# Refining a minibinder against a BON domain protein

The target, a BON domain protein from Rosistilla: MITETFATQIDNEPLQIRVDSVIRQHPHLRGMGIRPHAEGQNVVLSGTVRSYFIKQMAQEAVRSVPGADRVDNQIEVHW

The starting design, a 66-residue minibinder: NPISGIKDEEDKEFLEYFYKAAQRLAKDGKKKEVEILFRDGMKFFSKNPEARKAVAEMYEEVMKLL

Folding the sequences together gives this model.
Amino acid sequence: MITETFATQIDNEPLQIRVDSVIRQHPHLRGMGIRPHAEGQNVVLSGTVRSYFIKQMAQEAVRSVPGADRVDNQIEVHW
Amino acid sequence: NPISGIKDEEDKEFLEYFYKAAQRLAKDGKKKEVEILFRDGMKFFSKNPEARKAVAEMYEEVMKLL
């Protein structure tokens, strides 16, 4: 059935691509060196930022992505 | 809703992430982390009076969760 195939294609966008897009679309997060890495339904955030605020904002942005069930925030904060 | 008066869509979306982060930390009992988040958030929005007002209102609401 076309509806099932179409829905599957829409839902098949890799989680990695979706979390990368969220970070890039956000003007306050892009260019900060934040690197999301998806493994199954888990996302690991790495990189170095200069405030706890940015670290937490990256986490919430990724949590907004459907299919990101767990977010492991390994971003380092260096003032 | 502290964010409802914010007109800049990028600021509004970012403040929504901020509020969710703050609420989650508060519900987990992480008071020190909440304070750090609000200190840094207030500095981040320091040149945006409407955002600063929203952050202050969020602080009062979030502290009720602790």

The site on the target comprises a helical face (Tyr52, Phe53, Ile54, Gln56, Met57, Glu60, Ala61, Arg63) and neighboring loop residues, including His26, Pro27 and His28. The binder lays its helices 1 and 2 against this surface.

All structures and binding effects described here are computed, not measured. Each trial mutates the template, meaning the best binder so far, and is compared with it.

## Trial 1

Phe18→Ile and Asp40→Glu alter both contacting helices. Phe18 rests on the target's Phe53 and Met57, while Asp40 touches Phe53 and hydrogen-bonds to the backbone of Tyr52. The result is a large predicted loss, with no reliable model of the complex. Branched isoleucine may fit poorly, or glutamate may overreach the backbone.

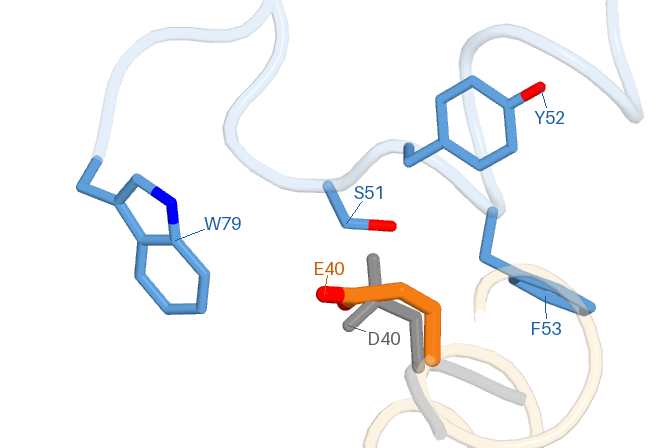
Asp40→Glu near the target's Tyr52, Phe53 and Trp79, with the old side chain gray, the new one orange and target residues blue. Throughout, dashed lines are the polar contacts of just the one model drawn; the discussion ignores those that don't recur across predictions.

## Trial 2

Asp40→Ile is paired with Phe44→Leu, which replaces a ring lying against the target's His28 and Phe53. Predicted binding is sharply reduced, and the binder's placement becomes uncertain. Isoleucine cannot make Asp40's hydrogen bond and leucine lacks a flat aromatic face, so either could be responsible.

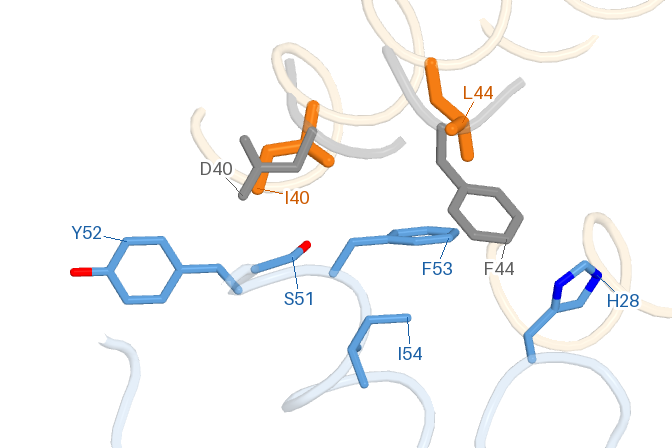
Asp40→Ile and Phe44→Leu beside the target's His28, Tyr52 and Phe53.

## Trial 3

The mutations are Arg24→Lys and Leu37→Arg. Arg24 forms a salt bridge with the target's Glu60, close to the like-charged Arg63; Leu37 nestles against Tyr52, Phe53 and Gln56. The pair is predicted to be severely damaging, and no dependable complex emerges. Lysine retains the positive charge, so a new charge among the target's aromatic rings is the likelier problem.

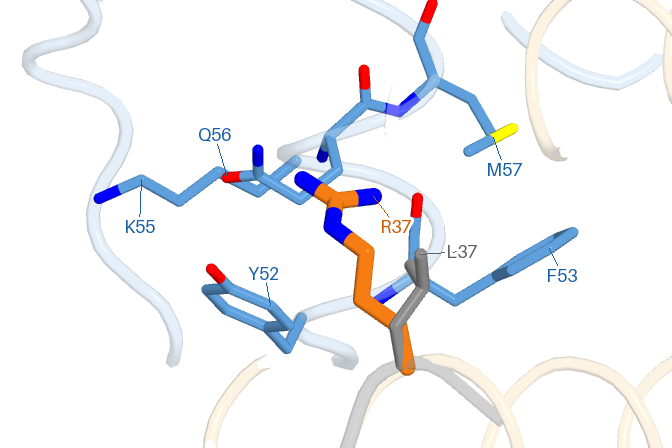
Leu37→Arg, overlaid on the template's pose, near the target's Tyr52, Phe53 and Gln56.

## Trial 4

Lys20→Glu changes a residue that grazes the target's Glu60, and Asp40→Leu removes the group bonded to the Tyr52 backbone. The predicted effect is strongly negative, again without a trustworthy pose. Glu20 might repel Glu60, but the repeated losses also suggest that Asp40 matters, although it is never mutated alone.

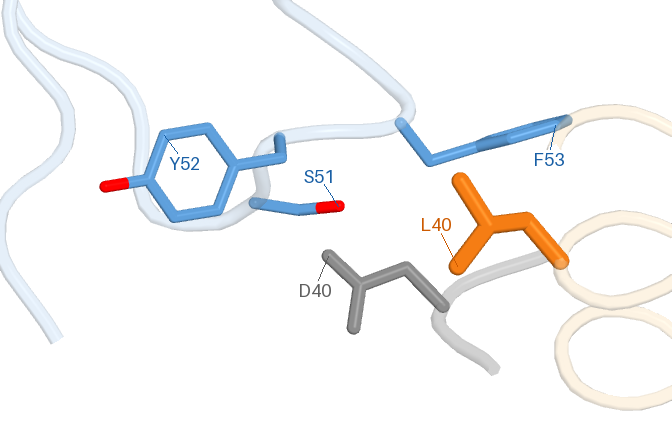
Asp40→Leu beside the target's Ser51, Tyr52 and Phe53.

## Trial 5

Arg24→His replaces the partner of the target's Glu60, and Glu33→Trp enlarges a side chain touching Tyr52. Predicted binding is reduced. His24 hydrogen-bonds to the target's Arg63 but forms no salt bridge, while Trp33 still meets Tyr52. The lost charge pair is a plausible cause, though tryptophan may contribute.

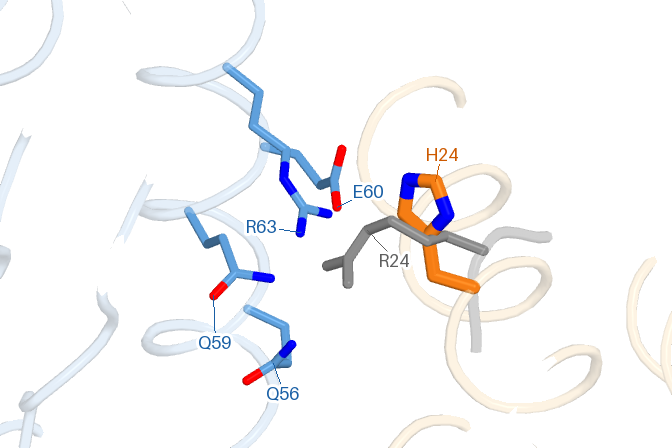
Arg24→His near the target's Glu60 and Arg63.

## Trial 6

Lys20→Ala shortens the side chain that skims the target's Glu60. The mutation is predicted to be tolerated, with no clear benefit, and the template stays. Alanine sits against Glu60, suggesting that lysine's charge adds little here.

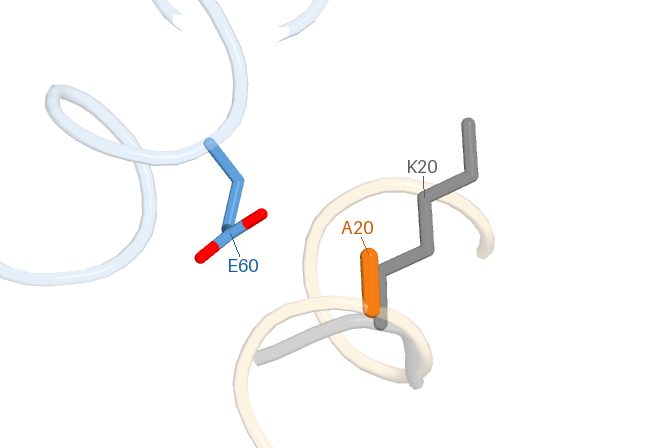
Lys20→Ala beside the target's Glu60.

## Trial 7

Glu13→Gln neutralizes a helix 1 residue in marginal contact with the target's His26. Predicted binding is essentially unchanged, so Glu13 remains. Glutamine is equally peripheral, and a new contact between binder Leu25 and target Tyr52 brings no evident advantage.

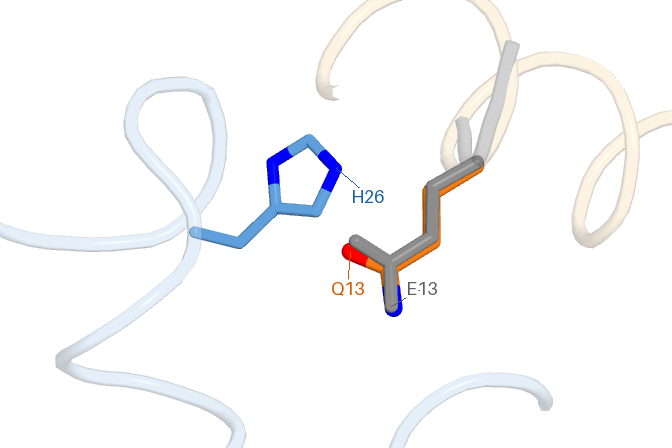
Glu13→Gln beside the target's His26.

## Trial 8

Glu57→Leu lies in the binder's helix 3, where the glutamate makes no lasting contact with the target. A large predicted gain follows, and this variant becomes the template. Leucine also stays clear of the target, so contacts do not explain the result. It may stabilize the binder's own helical bundle.

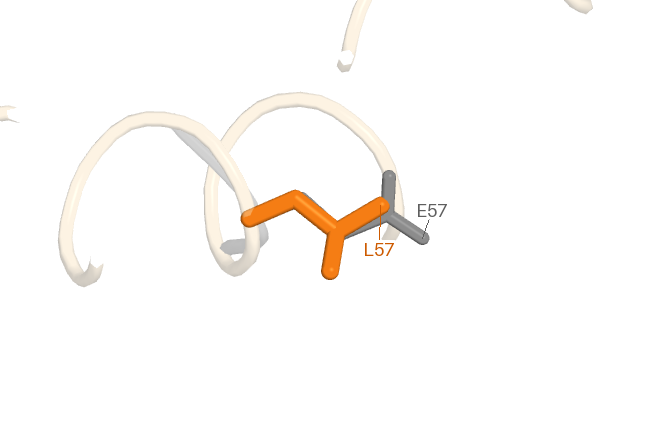
Glu57→Leu, with no target residue near enough to show.

## Trial 9

Gly41→Ala adds a methyl group where helix 2 brushes the target's Phe53. Predicted binding is greatly reduced. Ala41 and the binder's Phe45 both now touch Phe53, so extra contact need not help. Glycine probably leaves room that the target's ring needs.

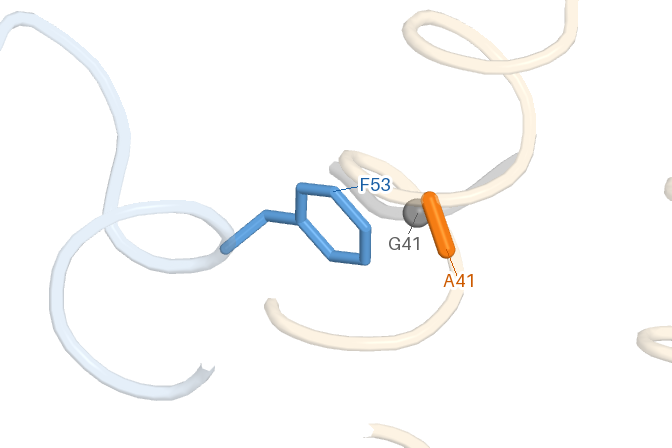
Gly41→Ala beside the target's Phe53.

## Trial 10

Phe18→Leu trims the residue covering the target's Phe53 and Met57, and Lys20→Ala returns at the edge of Glu60. The combination is predicted to be advantageous and is carried forward. Leu18 keeps only the Phe53 contact, while binder Tyr17 reaches Met57 and binder Phe45 reaches Phe53. Since Ala20 alone was neutral in an earlier template, leucine is the likelier contributor, perhaps letting its neighbors settle closer.

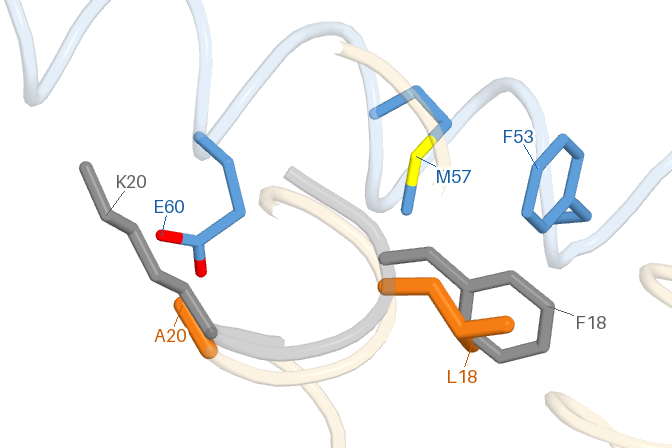
Phe18→Leu and Lys20→Ala with the target's Phe53, Met57 and Glu60.

## Trial 11

Phe44→Tyr adds a hydroxyl to the ring now touching the target's His28, Phe53 and Ile54. The predicted effect is negative. Tyr44 keeps these contacts and hydrogen-bonds to His28, as does binder Asp11, but binder Phe45 leaves Phe53. The longer side chain may crowd this spot.

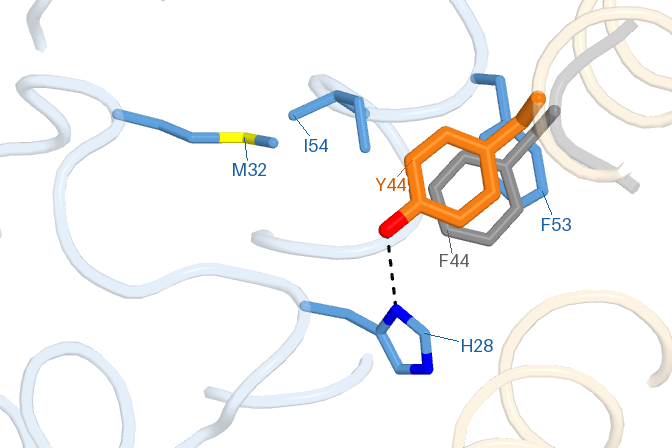
Phe44→Tyr among the target's His28, Phe53 and Ile54.

## Trial 12

Glu33→Ile changes a residue lying along the target's Tyr52. This is predicted to be highly damaging. Ile33 still touches the ring, but binder Leu37 no longer does. A flexible polar side chain may suit this edge better than a hydrophobic one, consistent with the loss in the variant containing Trp33.

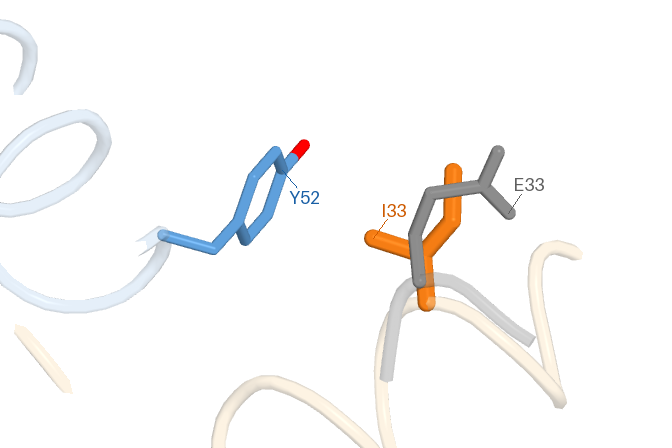
Glu33→Ile beside the target's Tyr52.

## Trial 13

Glu10→Ser shortens a residue touching the target's Pro27, while Phe44→His changes the ring against His28, Phe53 and Ile54. Predicted binding is about the same, and neither mutation is kept. Ser10 retains Pro27; His44 hydrogen-bonds to His28 and touches Phe53 but not Ile54. Binder Phe45 leaves Phe53, as with Tyr44, so that departure alone is unlikely to explain tyrosine's loss. A compact ring may fit better, although Ser10 could mask a cost.

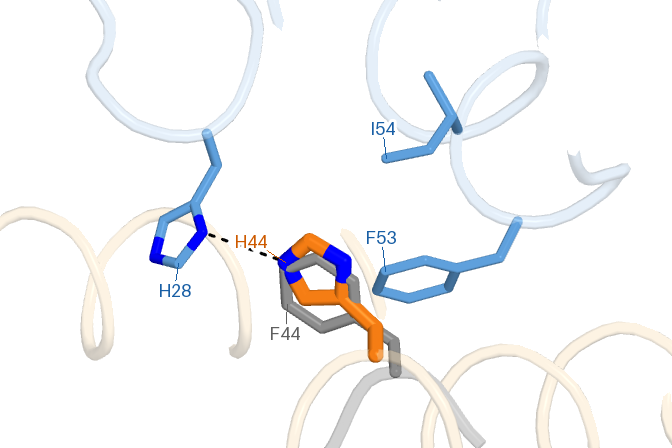
Phe44→His among the target's His28, Phe53 and Ile54.

## Trial 14

Tyr17→Ile replaces the helix 1 ring spanning the target's Met57, Glu60 and Ala61. The outcome is a large predicted loss. Ile17 keeps those contacts and adds His26, yet binder residues Glu33, Ile36 and Leu37 all lose the target's Tyr52. Branching next to the backbone may tilt the binder, lifting helix 2 away.

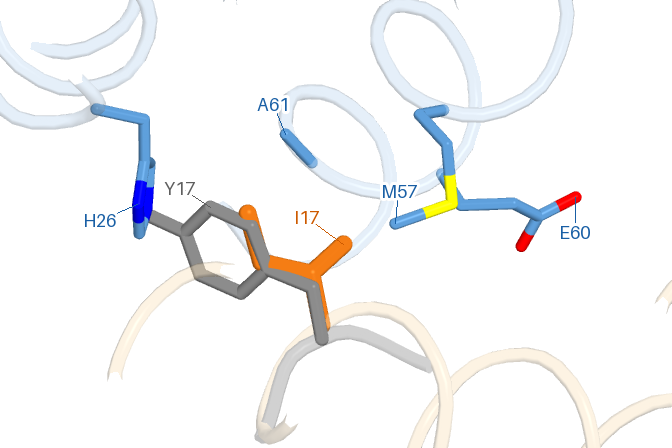
Tyr17→Ile near the target's His26, Met57, Glu60 and Ala61, with the old binder overlaid on the new pose.

## Trial 15

Leu18→Ile reshapes a contact with the target's Phe53, and Ala21→Leu enlarges one with Glu60. Predicted binding falls steeply, leaving the complex poorly defined. Leu21 may be too bulky, and isoleucine at 18 also accompanied the loss in trial 1, but neither effect is isolated.

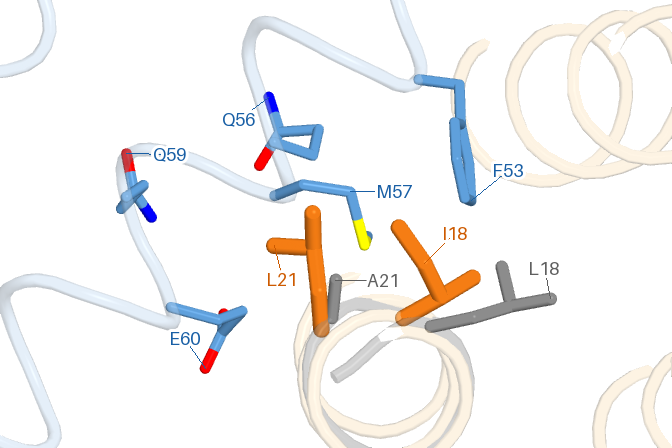
Leu18→Ile and Ala21→Leu, overlaid on the template's pose, near the target's Phe53, Met57 and Glu60.

## Trial 16

Phe14→Ala and Tyr17→Leu remove two rings from helix 1. Phe14 touches the target's His26, His28, Leu29, Phe53 and Met57; Tyr17 touches Met57, Glu60 and Ala61. Predicted binding is improved, and both mutations are kept. Ala14 makes only glancing contact, while Leu17 holds Met57 and Glu60. Binder Ala20 closes on Glu60, Ile36 reaches Trp79 and Phe44 reaches Met57, although Asp40 loses Phe53. Less bulk may let both helices seat more closely, but neither mutation can take sole credit.

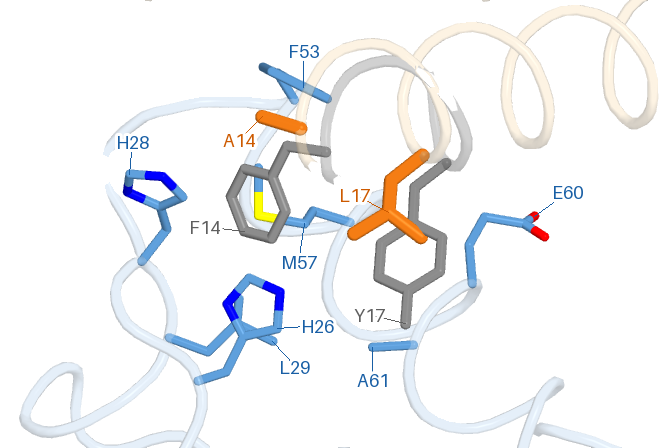
Phe14→Ala and Tyr17→Leu near the target's His26, His28, Phe53, Met57 and Glu60.

## The final design

The best design overall comes from trial 16: NPISGIKDEEDKEALELLYAAAQRLAKDGKKKEVEILFRDGMKFFSKNPEARKAVALMYEEVMKLL

It carries Phe14→Ala, Tyr17→Leu, Phe18→Leu, Lys20→Ala and Glu57→Leu. Its interface is modelled with confidence, and its predicted binding is far better than the starting design's.

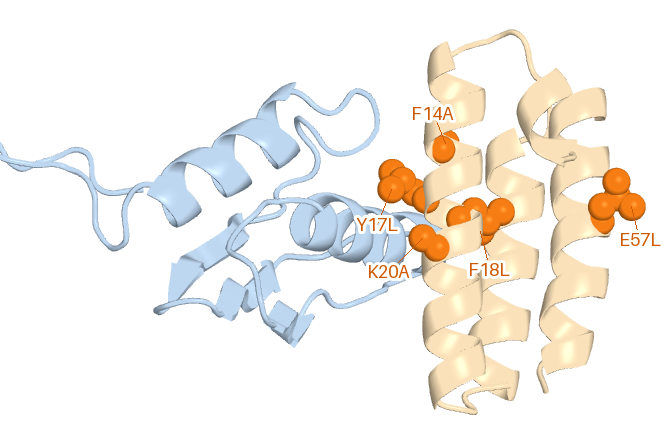
The final complex, with the target pale blue, the binder pale orange and side chains that differ from the start as orange spheres.

## What this target wants from a binder

The predictions favor a close hydrophobic fit around the target's Tyr52, Phe53 and Met57. The binder supplies leucines at 17, 18 and 37, Ile36, and rings at 44 and 45. Gly41 appears to leave room for Phe53, alanines at 20 and 21 lie against the target's Glu60, and alanine at 14 works alongside Leu17. Away from the interface, leucine is preferred to glutamate at binder position 57.

The favored polar contacts pair binder Asp40 with the target's Tyr52 backbone and Trp79, and binder Arg24 with Glu60, though both are tested only alongside other mutations. Binder positions 10 and 13 seem more permissive.

The predictions argue against isoleucine at binder positions 17 and 33, alanine at 41 and tyrosine at 44. Less certainly, they disfavor isoleucine at 18, bulk at 21 and a positive charge at 37. Throughout, shape appears to matter more than added contact.